The target is a bacterial C_GCAxxG_C_C family protein with this sequence: MNRKEKALQLFSNRCNCSQAVFAAFRRAEVLDEASALRMATVFGGGVAGAGGGLCGAVSGALLALSMRYGMGGIEELANKTKSYELGRQFMAEFEKRMGSCRCESILGLCIGEPENLQKARELKLFETVCVDAVGTAADILEEMLNAEVS

The starting design is a 71-residue minibinder: SRYLHMVSPGMTPEELISAAGYLVRAYRREPDTPKNREIAAEVEDTLRRAKAGELSAEQIQRRLAAALAKD

Backbone model:
């Protein structure tokens, strides 16, 4: 199962977009799946279920990039700048393909409001639009990770 | 069409624009057939006009529903 298929499987199994993308693209030799799922949980639902923040697929992808390229101590200070560059690159490409990085803009409504959350369920946005967002984030991550291999 | 539920009467322009964006991407991923190309093109034209402010919510909904009915 490739990482995109894994992300989509996790999303179909009650994980949010952030959990799905981060867990699928984590460094599995360093961080176990349950820990990745816990770390990514709060970033779902337009951040904390509020609907107004980043799409969870974006948050999950940024966590994956941060884990691989981030600053783990002062001796890695240059990694902070590189991580910001990669994060900007990911977000620009995601916005190009999806139209926005914001949950509310991608869905056309804010799921932090109870009536809109119910409307999103009736319209099956989590099974359509959000699956598209998870798949798109996975595609961009694969392209970026392959480009970084030397 | 399995997507008709996404373009219901009474939806806002923002909801319909979001649905249209998804539908363009969905039909571009489907098997490359004349029907799917036609549906994608009609949805994309509706999306462009909706973003330009040229269509009411009702007009957007009816155009999207008509395109999906060809599926």
């Amino acid at each position: 199962m490739n990482r995109k298929e894994k992300a989509l499987q996790l999303f179909s199994n009650r994980c949010n977009c952030s959990q799905a993308v981060f867990a699928a693209f984590r460094r599995a030799e360093v961080l176990d799946e349950a820990s990745a799922l816990r770390m990514a949980t709060v970033f779902g639902g337009g951040v904390a279920g509020a609907g107004g923040g980043l799409c969870g697929a974006v948050s999950g992808a940024l966590l994956a990039l941060s884990m691989r390229y981030g600053m783990g101590g002062i001796e890695e200070l240059a990694n902070k700048t590189k991580s910001y560059e990669l994060g900007r690159q990911f977000m620009a490409e995601f916005e190009k393909r999806m139209g926005s990085c914001r949950c509310e803009s991608i869905l056309g409504l804010c799921i932090g409001e109870p009536e809109n959350l119910q409307k999103a369920r009736e319209l099956k946005l989590f099974e359509t639009v959000c699956v598209d967002a998870v798949g798109t984030a996975a595609d961009i991550l694969e392209e970026m990770l392959n480009a970084e291999v030397s | 069409s399995r997507y008709l539920h996404m373009v219901s009467p009474g939806m806002t322009p923002e909801e319909l624009i979001s649905a249209a964006g998804y539908l363009v991407r969905a039909y571009r991923r489907e098997p490359d057939t004349p029907k799917n190309r036609e549906i994608a093109a009609e949805v994309e034209d509706t999306l462009r006009r909706a973003k330009a402010g040229e269509l009411s919510a009702e007009q957007i909904q009816r155009r999207l529903a008509a395109a999906l009915a060809k599926d």

The site is mostly helical. The target's Leu107, Leu109, Leu123, Leu125 and Val129 offer nonpolar surface, along with Met98 and part of Thr128, while Glu104, Lys119 and Asp132 supply charges. In the binder, a loop sets His5, Met6 and Met11 against the target's Leu123, Lys124 and Thr128, and helix 1 presents Glu15, Ser18, Tyr22, Arg25 and Arg29.

All structures and binding effects here are inferred by computation, not measured. Each round alters the best design so far, called the reference, and is compared with it.

What happens with p.His5Ser in the binder's loop and p.Ser18Ala in helix 1? Predicted affinity holds about steady, and the starting design remains the reference. His5 hydrogen-bonds to the backbone of the target's Leu123 and rests against Leu123 and Lys124, whereas serine only grazes Leu123. Ala18 still meets the target's Leu107 but lacks the hydroxyl that bonds to the backbone of Ile106 and Leu107. These hydrogen bonds seem dispensable here, perhaps because water can replace them.

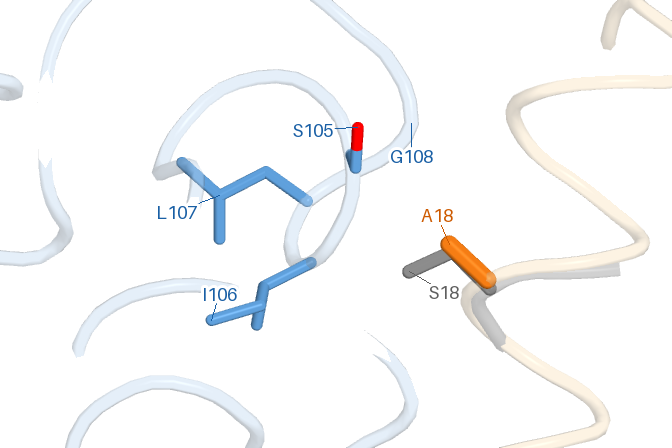
The p.Ser18Ala change, with the old side chain gray, the new one orange, and target residues Ser105 to Gly108 blue. Dashes in these pictures mark polar contacts in a single prediction; the text follows the consensus of the predictions, so the two can differ.

How do p.Tyr22Leu and p.Arg29Lys, both in helix 1, fare? Predicted affinity falls sharply. Tyr22 lies across the target's Thr128, Val129 and Asp132, and Arg29 forms a salt bridge with Asp132. Leucine lacks the broad ring, and lysine keeps the charge but not arginine's forked tip. Either could matter, but the variant cannot be placed reliably on the target.

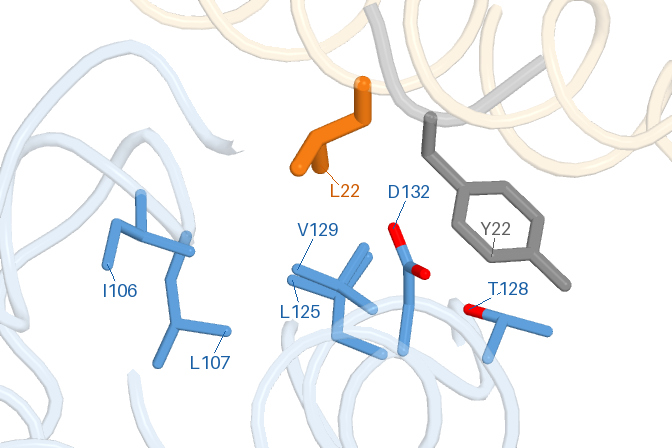
The p.Tyr22Leu change near the target's Thr128, Val129 and Asp132.

What if helix 1 takes p.Glu14Thr and p.Arg25Ile? There is a large fall in predicted affinity, and the binding arrangement is uncertain. Glu14 only brushes the target's Gly108, while Arg25 leans on Met98 and pairs with Asp132. Isoleucine cannot form that salt bridge, making it the likelier cause, though the pair does not prove it.

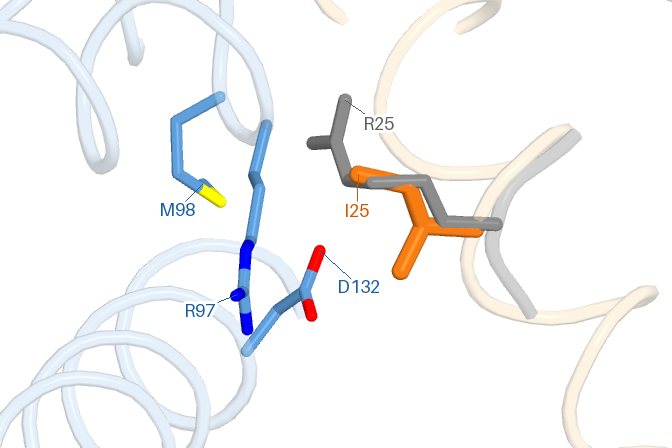
The p.Arg25Ile change, overlaid on the reference pose by the target's Arg97, Met98 and Asp132.

How does the design respond to p.Met6Glu and p.Met11Glu in the loop? Its predicted affinity falls steeply. Met6 rests on the target's Thr128 and Met11 on Leu123. No dependable complex emerges, but the cost of stripping water from carboxylates beside uncharged surface is a plausible explanation.

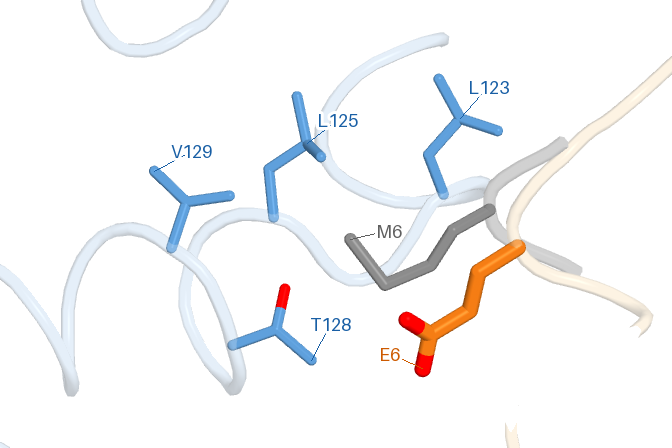
The p.Met6Glu change on the reference pose, with the target's Leu123, Leu125, Thr128 and Val129.

What about p.Met6Arg in the loop with p.Tyr22Phe in helix 1? Predicted affinity falls far below the reference. Arginine brings charge to the contact with the target's Thr128, while phenylalanine keeps the ring that covers Val129 and drops only its hydroxyl. With the variant's placement unresolved, this round alone cannot separate the two.

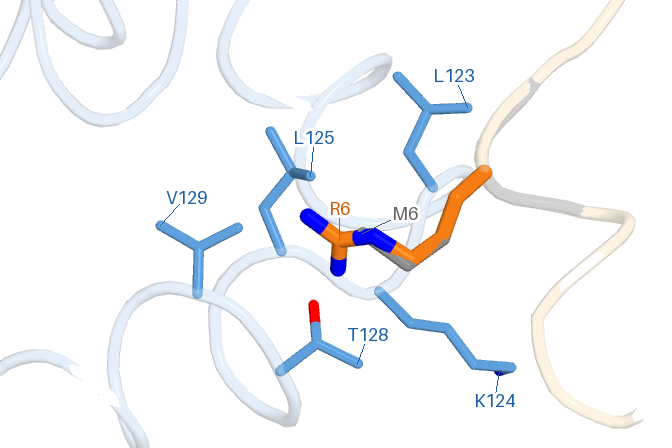
The p.Met6Arg change on the reference pose, near the target's Lys124, Leu125 and Thr128.

Where do p.His5Val in the loop and p.Tyr22Asn in helix 1 lead? They bring a large fall in predicted affinity, with no trustworthy bound model. Valine cannot make histidine's hydrogen bond to the target's Leu123, but the serine variant manages without it. Suspicion therefore leans toward asparagine, a small, polar substitute for the ring over Thr128 and Val129.

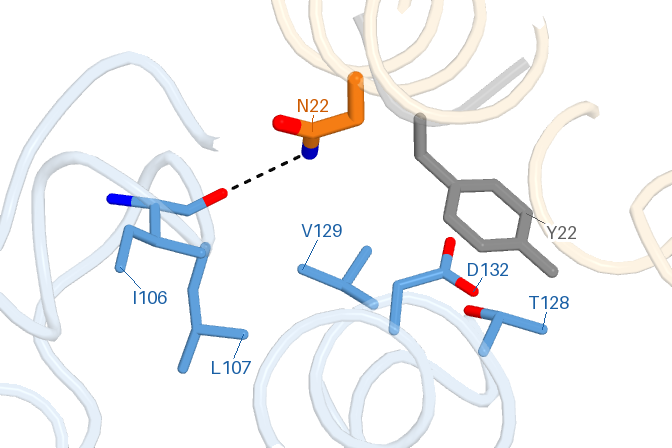
The p.Tyr22Asn change beside the target's Thr128, Val129 and Asp132.

And if p.Tyr22Asn comes with p.Arg25Gly, a helical turn away? Predicted affinity clearly falls. The pair removes both the ring over the target's Val129 and a salt bridge to Asp132, and glycine tends to loosen helices. The new contacts are uncertain, and the old ones do not explain why this fall is milder than the previous one.

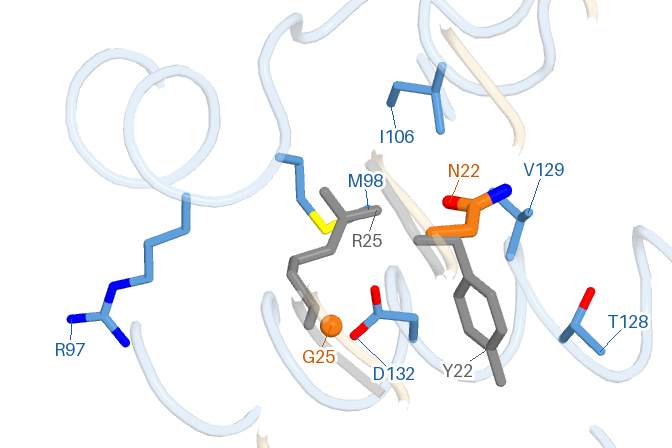
The p.Tyr22Asn and p.Arg25Gly changes on the reference pose, by the target's Met98, Val129 and Asp132.

What follows from p.Met6Tyr in the loop and p.Glu15Thr in helix 1? Predicted affinity falls heavily, and the binder has no settled position. In the reference, Glu15 lies against the target's Leu109 and forms a salt bridge with Lys119, which short, neutral threonine cannot reproduce. A rigid tyrosine may also fit Thr128 less readily than flexible methionine.

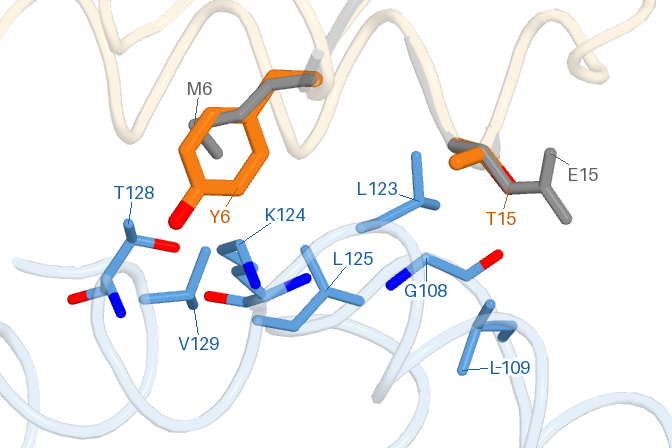
The p.Met6Tyr and p.Glu15Thr changes on the reference pose, with the target's Leu109, Leu123 and Thr128.

How do p.Arg25Tyr and p.Arg29His in helix 1 compare with the reference? The predicted affinity falls a long way. Both arginines pair with the target's Asp132, whereas tyrosine is neutral and histidine mostly so. Lost charge pairing is a reasonable inference, although there is no reliable structure to check.

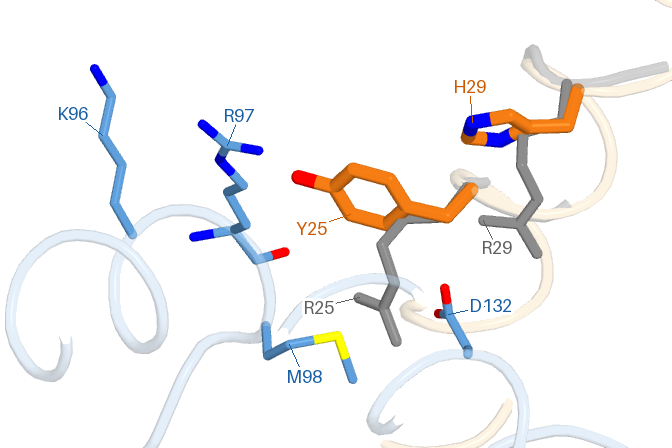
The p.Arg25Tyr and p.Arg29His changes on the reference pose, near the target's Arg97, Met98 and Asp132.

What is the effect of p.His5Glu in the loop and p.Tyr22Glu in helix 1? A steep fall in predicted affinity results, and the bound geometry is unclear. Glutamate at position 22 would replace ring packing with a negative charge near the target's Asp132, a likely repulsion. The share owed to replacing His5 beside Leu123 is unknown.

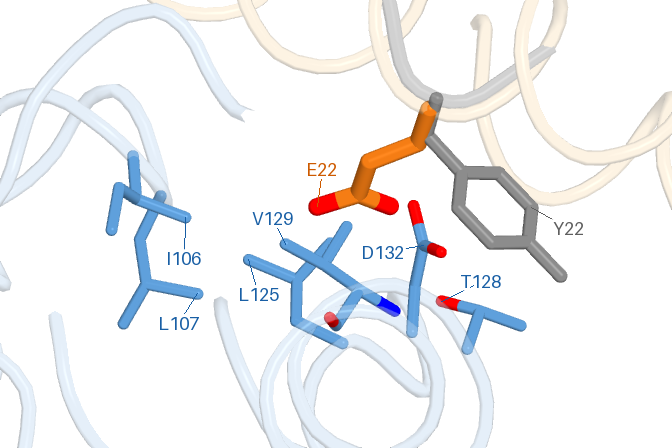
The p.Tyr22Glu change on the reference pose, by the target's Thr128, Val129 and Asp132.

What if the loop receives p.His5Gln and p.Ser8Trp? Predicted affinity falls greatly. His5 touches the target's Leu123 and Lys124, while Ser8 has no lasting contact. Bulky tryptophan might crowd the loop, but without a credible complex the contacts leave this result unexplained.

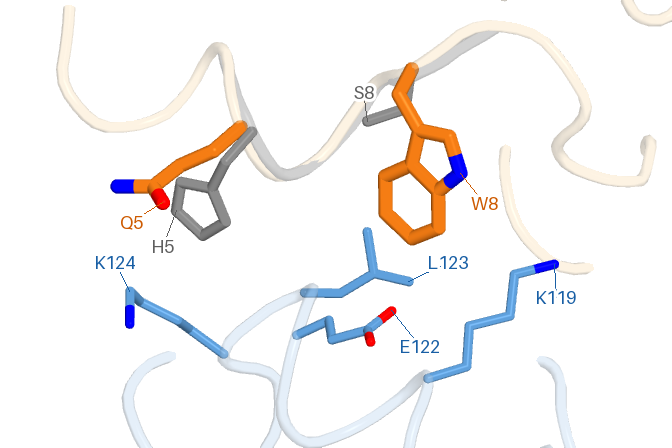
The p.His5Gln and p.Ser8Trp changes on the reference pose, with the target's Glu122, Leu123 and Lys124.

How do p.Glu15Thr and p.Arg29Lys, toward opposite ends of helix 1, work together? They make predicted affinity fall sharply, leaving the binder's placement in doubt. Threonine gives up the charge that pairs with the target's Lys119, and lysine alters the group offered to Asp132. Each also appears in an earlier losing pair, but neither is isolated.

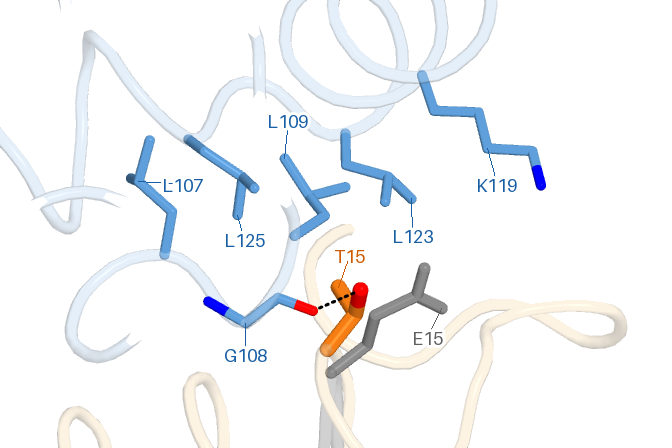
The p.Glu15Thr change among the target's Leu109, Lys119 and Leu123.

What comes of p.Glu14Thr and p.Tyr22His in the same helix? Predicted affinity falls by a wide margin, so the starting design is still the reference. Glu14 has little contact to lose at the target's Gly108. Histidine is smaller and more polar than tyrosine and may cover Thr128 and Val129 poorly, though its position cannot be established.

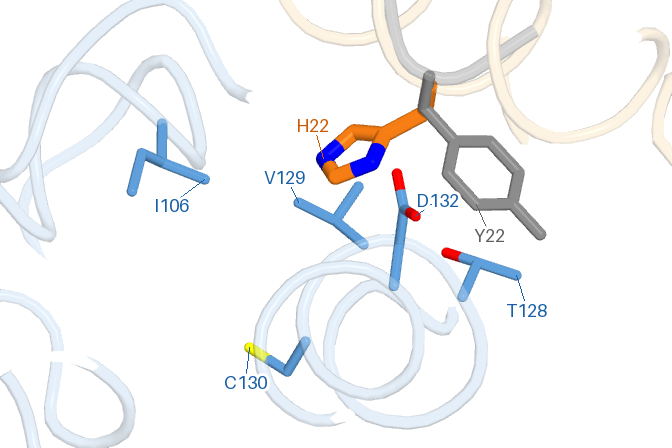
The p.Tyr22His change on the reference pose, near the target's Thr128, Val129 and Asp132.

What happens when helix 1 carries p.Ala19Ile and p.Tyr22Phe? Predicted affinity rises sharply, and both changes enter the reference. Ala19 makes no steady contact, but the larger isoleucine reaches the target's Leu125. Phe22 keeps tyrosine's contacts with Thr128, Val129 and Asp132. Added nonpolar burial plausibly explains the gain, though the credit belongs to the pair. Since phenylalanine is accommodated here, p.Met6Arg becomes the stronger suspect in the earlier round containing p.Tyr22Phe.

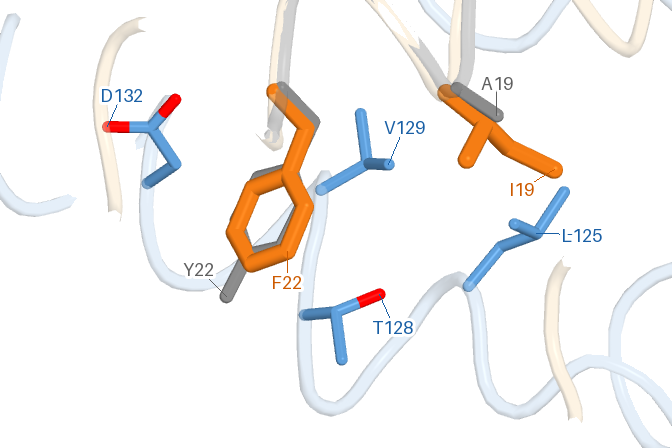
The p.Ala19Ile and p.Tyr22Phe changes with the target's Leu125, Thr128, Val129 and Asp132.

How does this reference respond to p.Met6Leu in the loop and p.Glu15Thr in helix 1? Predicted affinity falls steeply, and neither change is kept. Leu6 preserves the contact with the target's Thr128. Thr15, however, loses the Lys119 salt bridge and only skims Leu109 and its surroundings, while the binder's His5 loses its hydrogen bond to Leu123. The contacts point toward position 15, without clearing leucine.

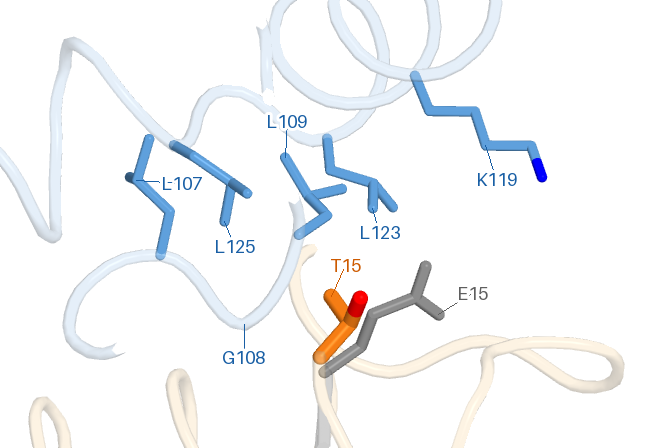
The p.Glu15Thr change beside the target's Leu109, Lys119 and Leu125.

What do p.Ile19Arg and p.Phe22Tyr do in helix 1? Predicted affinity plainly falls, and the reference stands. Arg19 still touches the target's Leu125 and adds a hydrogen bond to the Leu107 backbone, while Tyr22 retains the ring contacts. Elsewhere in the binder, His5 loses its bond to Leu123, Met6 leaves Thr128, and Glu15 leaves Leu109. Accommodating arginine may shift the binder, so that a new bond costs several existing contacts.

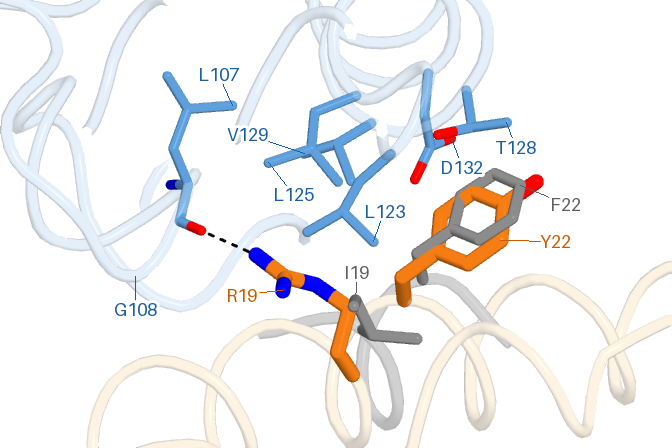
The p.Ile19Arg and p.Phe22Tyr changes with the target's Leu107, Leu125, Val129 and Asp132.

Where do p.Ser8Pro in the loop and p.Glu14Lys in helix 1 take the design? Its predicted affinity rises, and this variant becomes the reference. Unlike serine, Pro8 settles against the target's Leu123, and its ring may stiffen the loop. Lys14 keeps the Gly108 contact that Glu14 has by this stage and adds a salt bridge to the target's Glu104, replacing a like charge with an opposite one. Either change or both could account for the rise.

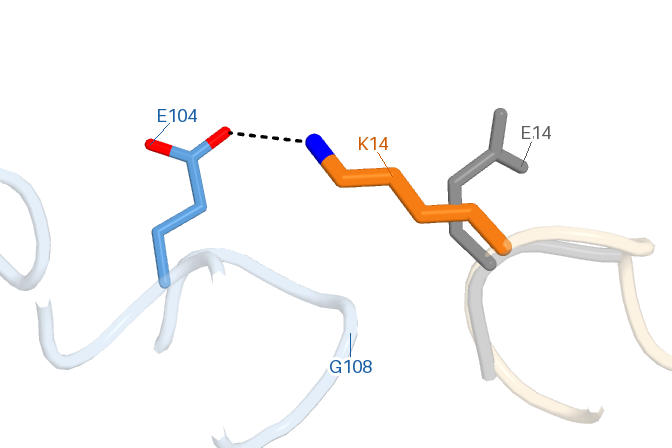
The p.Glu14Lys change beside the target's Glu104 and Gly108.

What about p.Gly10Asp in the loop and p.Ala40Leu in helix 2? A clear rise in predicted affinity follows, and both are kept. Gly10 has no persistent contact, Asp10 only grazes the target's Lys119, and position 40 has no steady partner on the target before or after. Charge attraction or a steadier binder fold might contribute, but the contacts do not explain the gain.

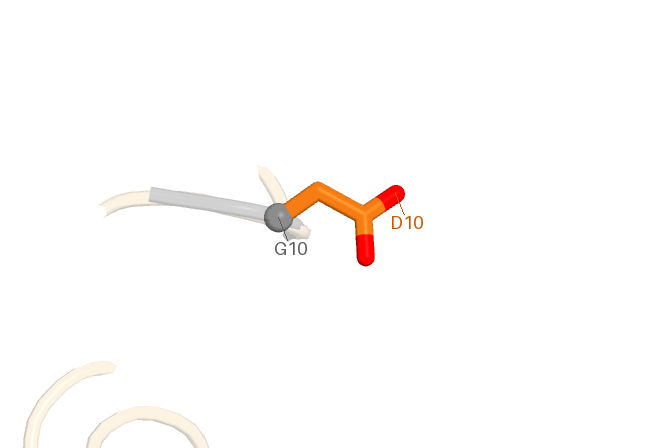
The p.Gly10Asp change, with no target residue close enough to draw.

The best design overall carries p.Ser8Pro, p.Gly10Asp, p.Glu14Lys, p.Ala19Ile, p.Tyr22Phe and p.Ala40Leu. Its interface is confidently modelled, and its predicted affinity is far above that of the start.

Its sequence is: SRYLHMVPPDMTPKELISIAGFLVRAYRREPDTPKNREILAEVEDTLRRAKAGELSAEQIQRRLAAALAKD

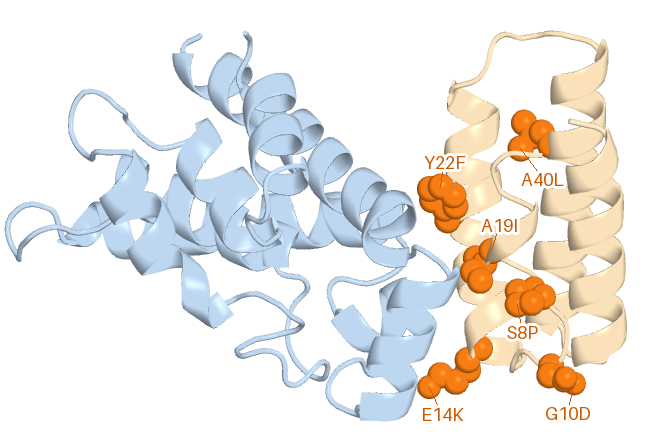
The whole final complex, with the target pale blue, the binder pale orange, and side chains that differ from the start as orange spheres.

Against this target, the predictions favor a binder helix with a nonpolar center: isoleucine at 19 against the target's Leu125, and phenylalanine at 22 across Thr128, Val129 and Asp132. They favor complementary charges on either side, with the binder's Glu15 meeting Lys119, and its Arg25 and Arg29 meeting Asp132. Lysine at 14 belongs to a favored pair, although its bridge to Glu104 is not among the final design's contacts.

In the binder's loop, they favor uncharged packing, with Met6, joined by Tyr3, on the target's Thr128, and Pro8 and Met11 on Leu123. The hydrogen bonds from His5 and Ser18 look less essential, and Ser18 ends up bonding to different backbone partners, the target's Ser105 and Gly108. Asp10 and Leu40 are favored together without a clear interface role.

Because the changes come in pairs, advice on any single position remains an inference. With that caution, the predictions favor avoiding charge at binder positions 6, 11 and 19, threonine at 15, smaller or more polar replacements for the ring at 22, and the loss of either arginine facing the target's Asp132.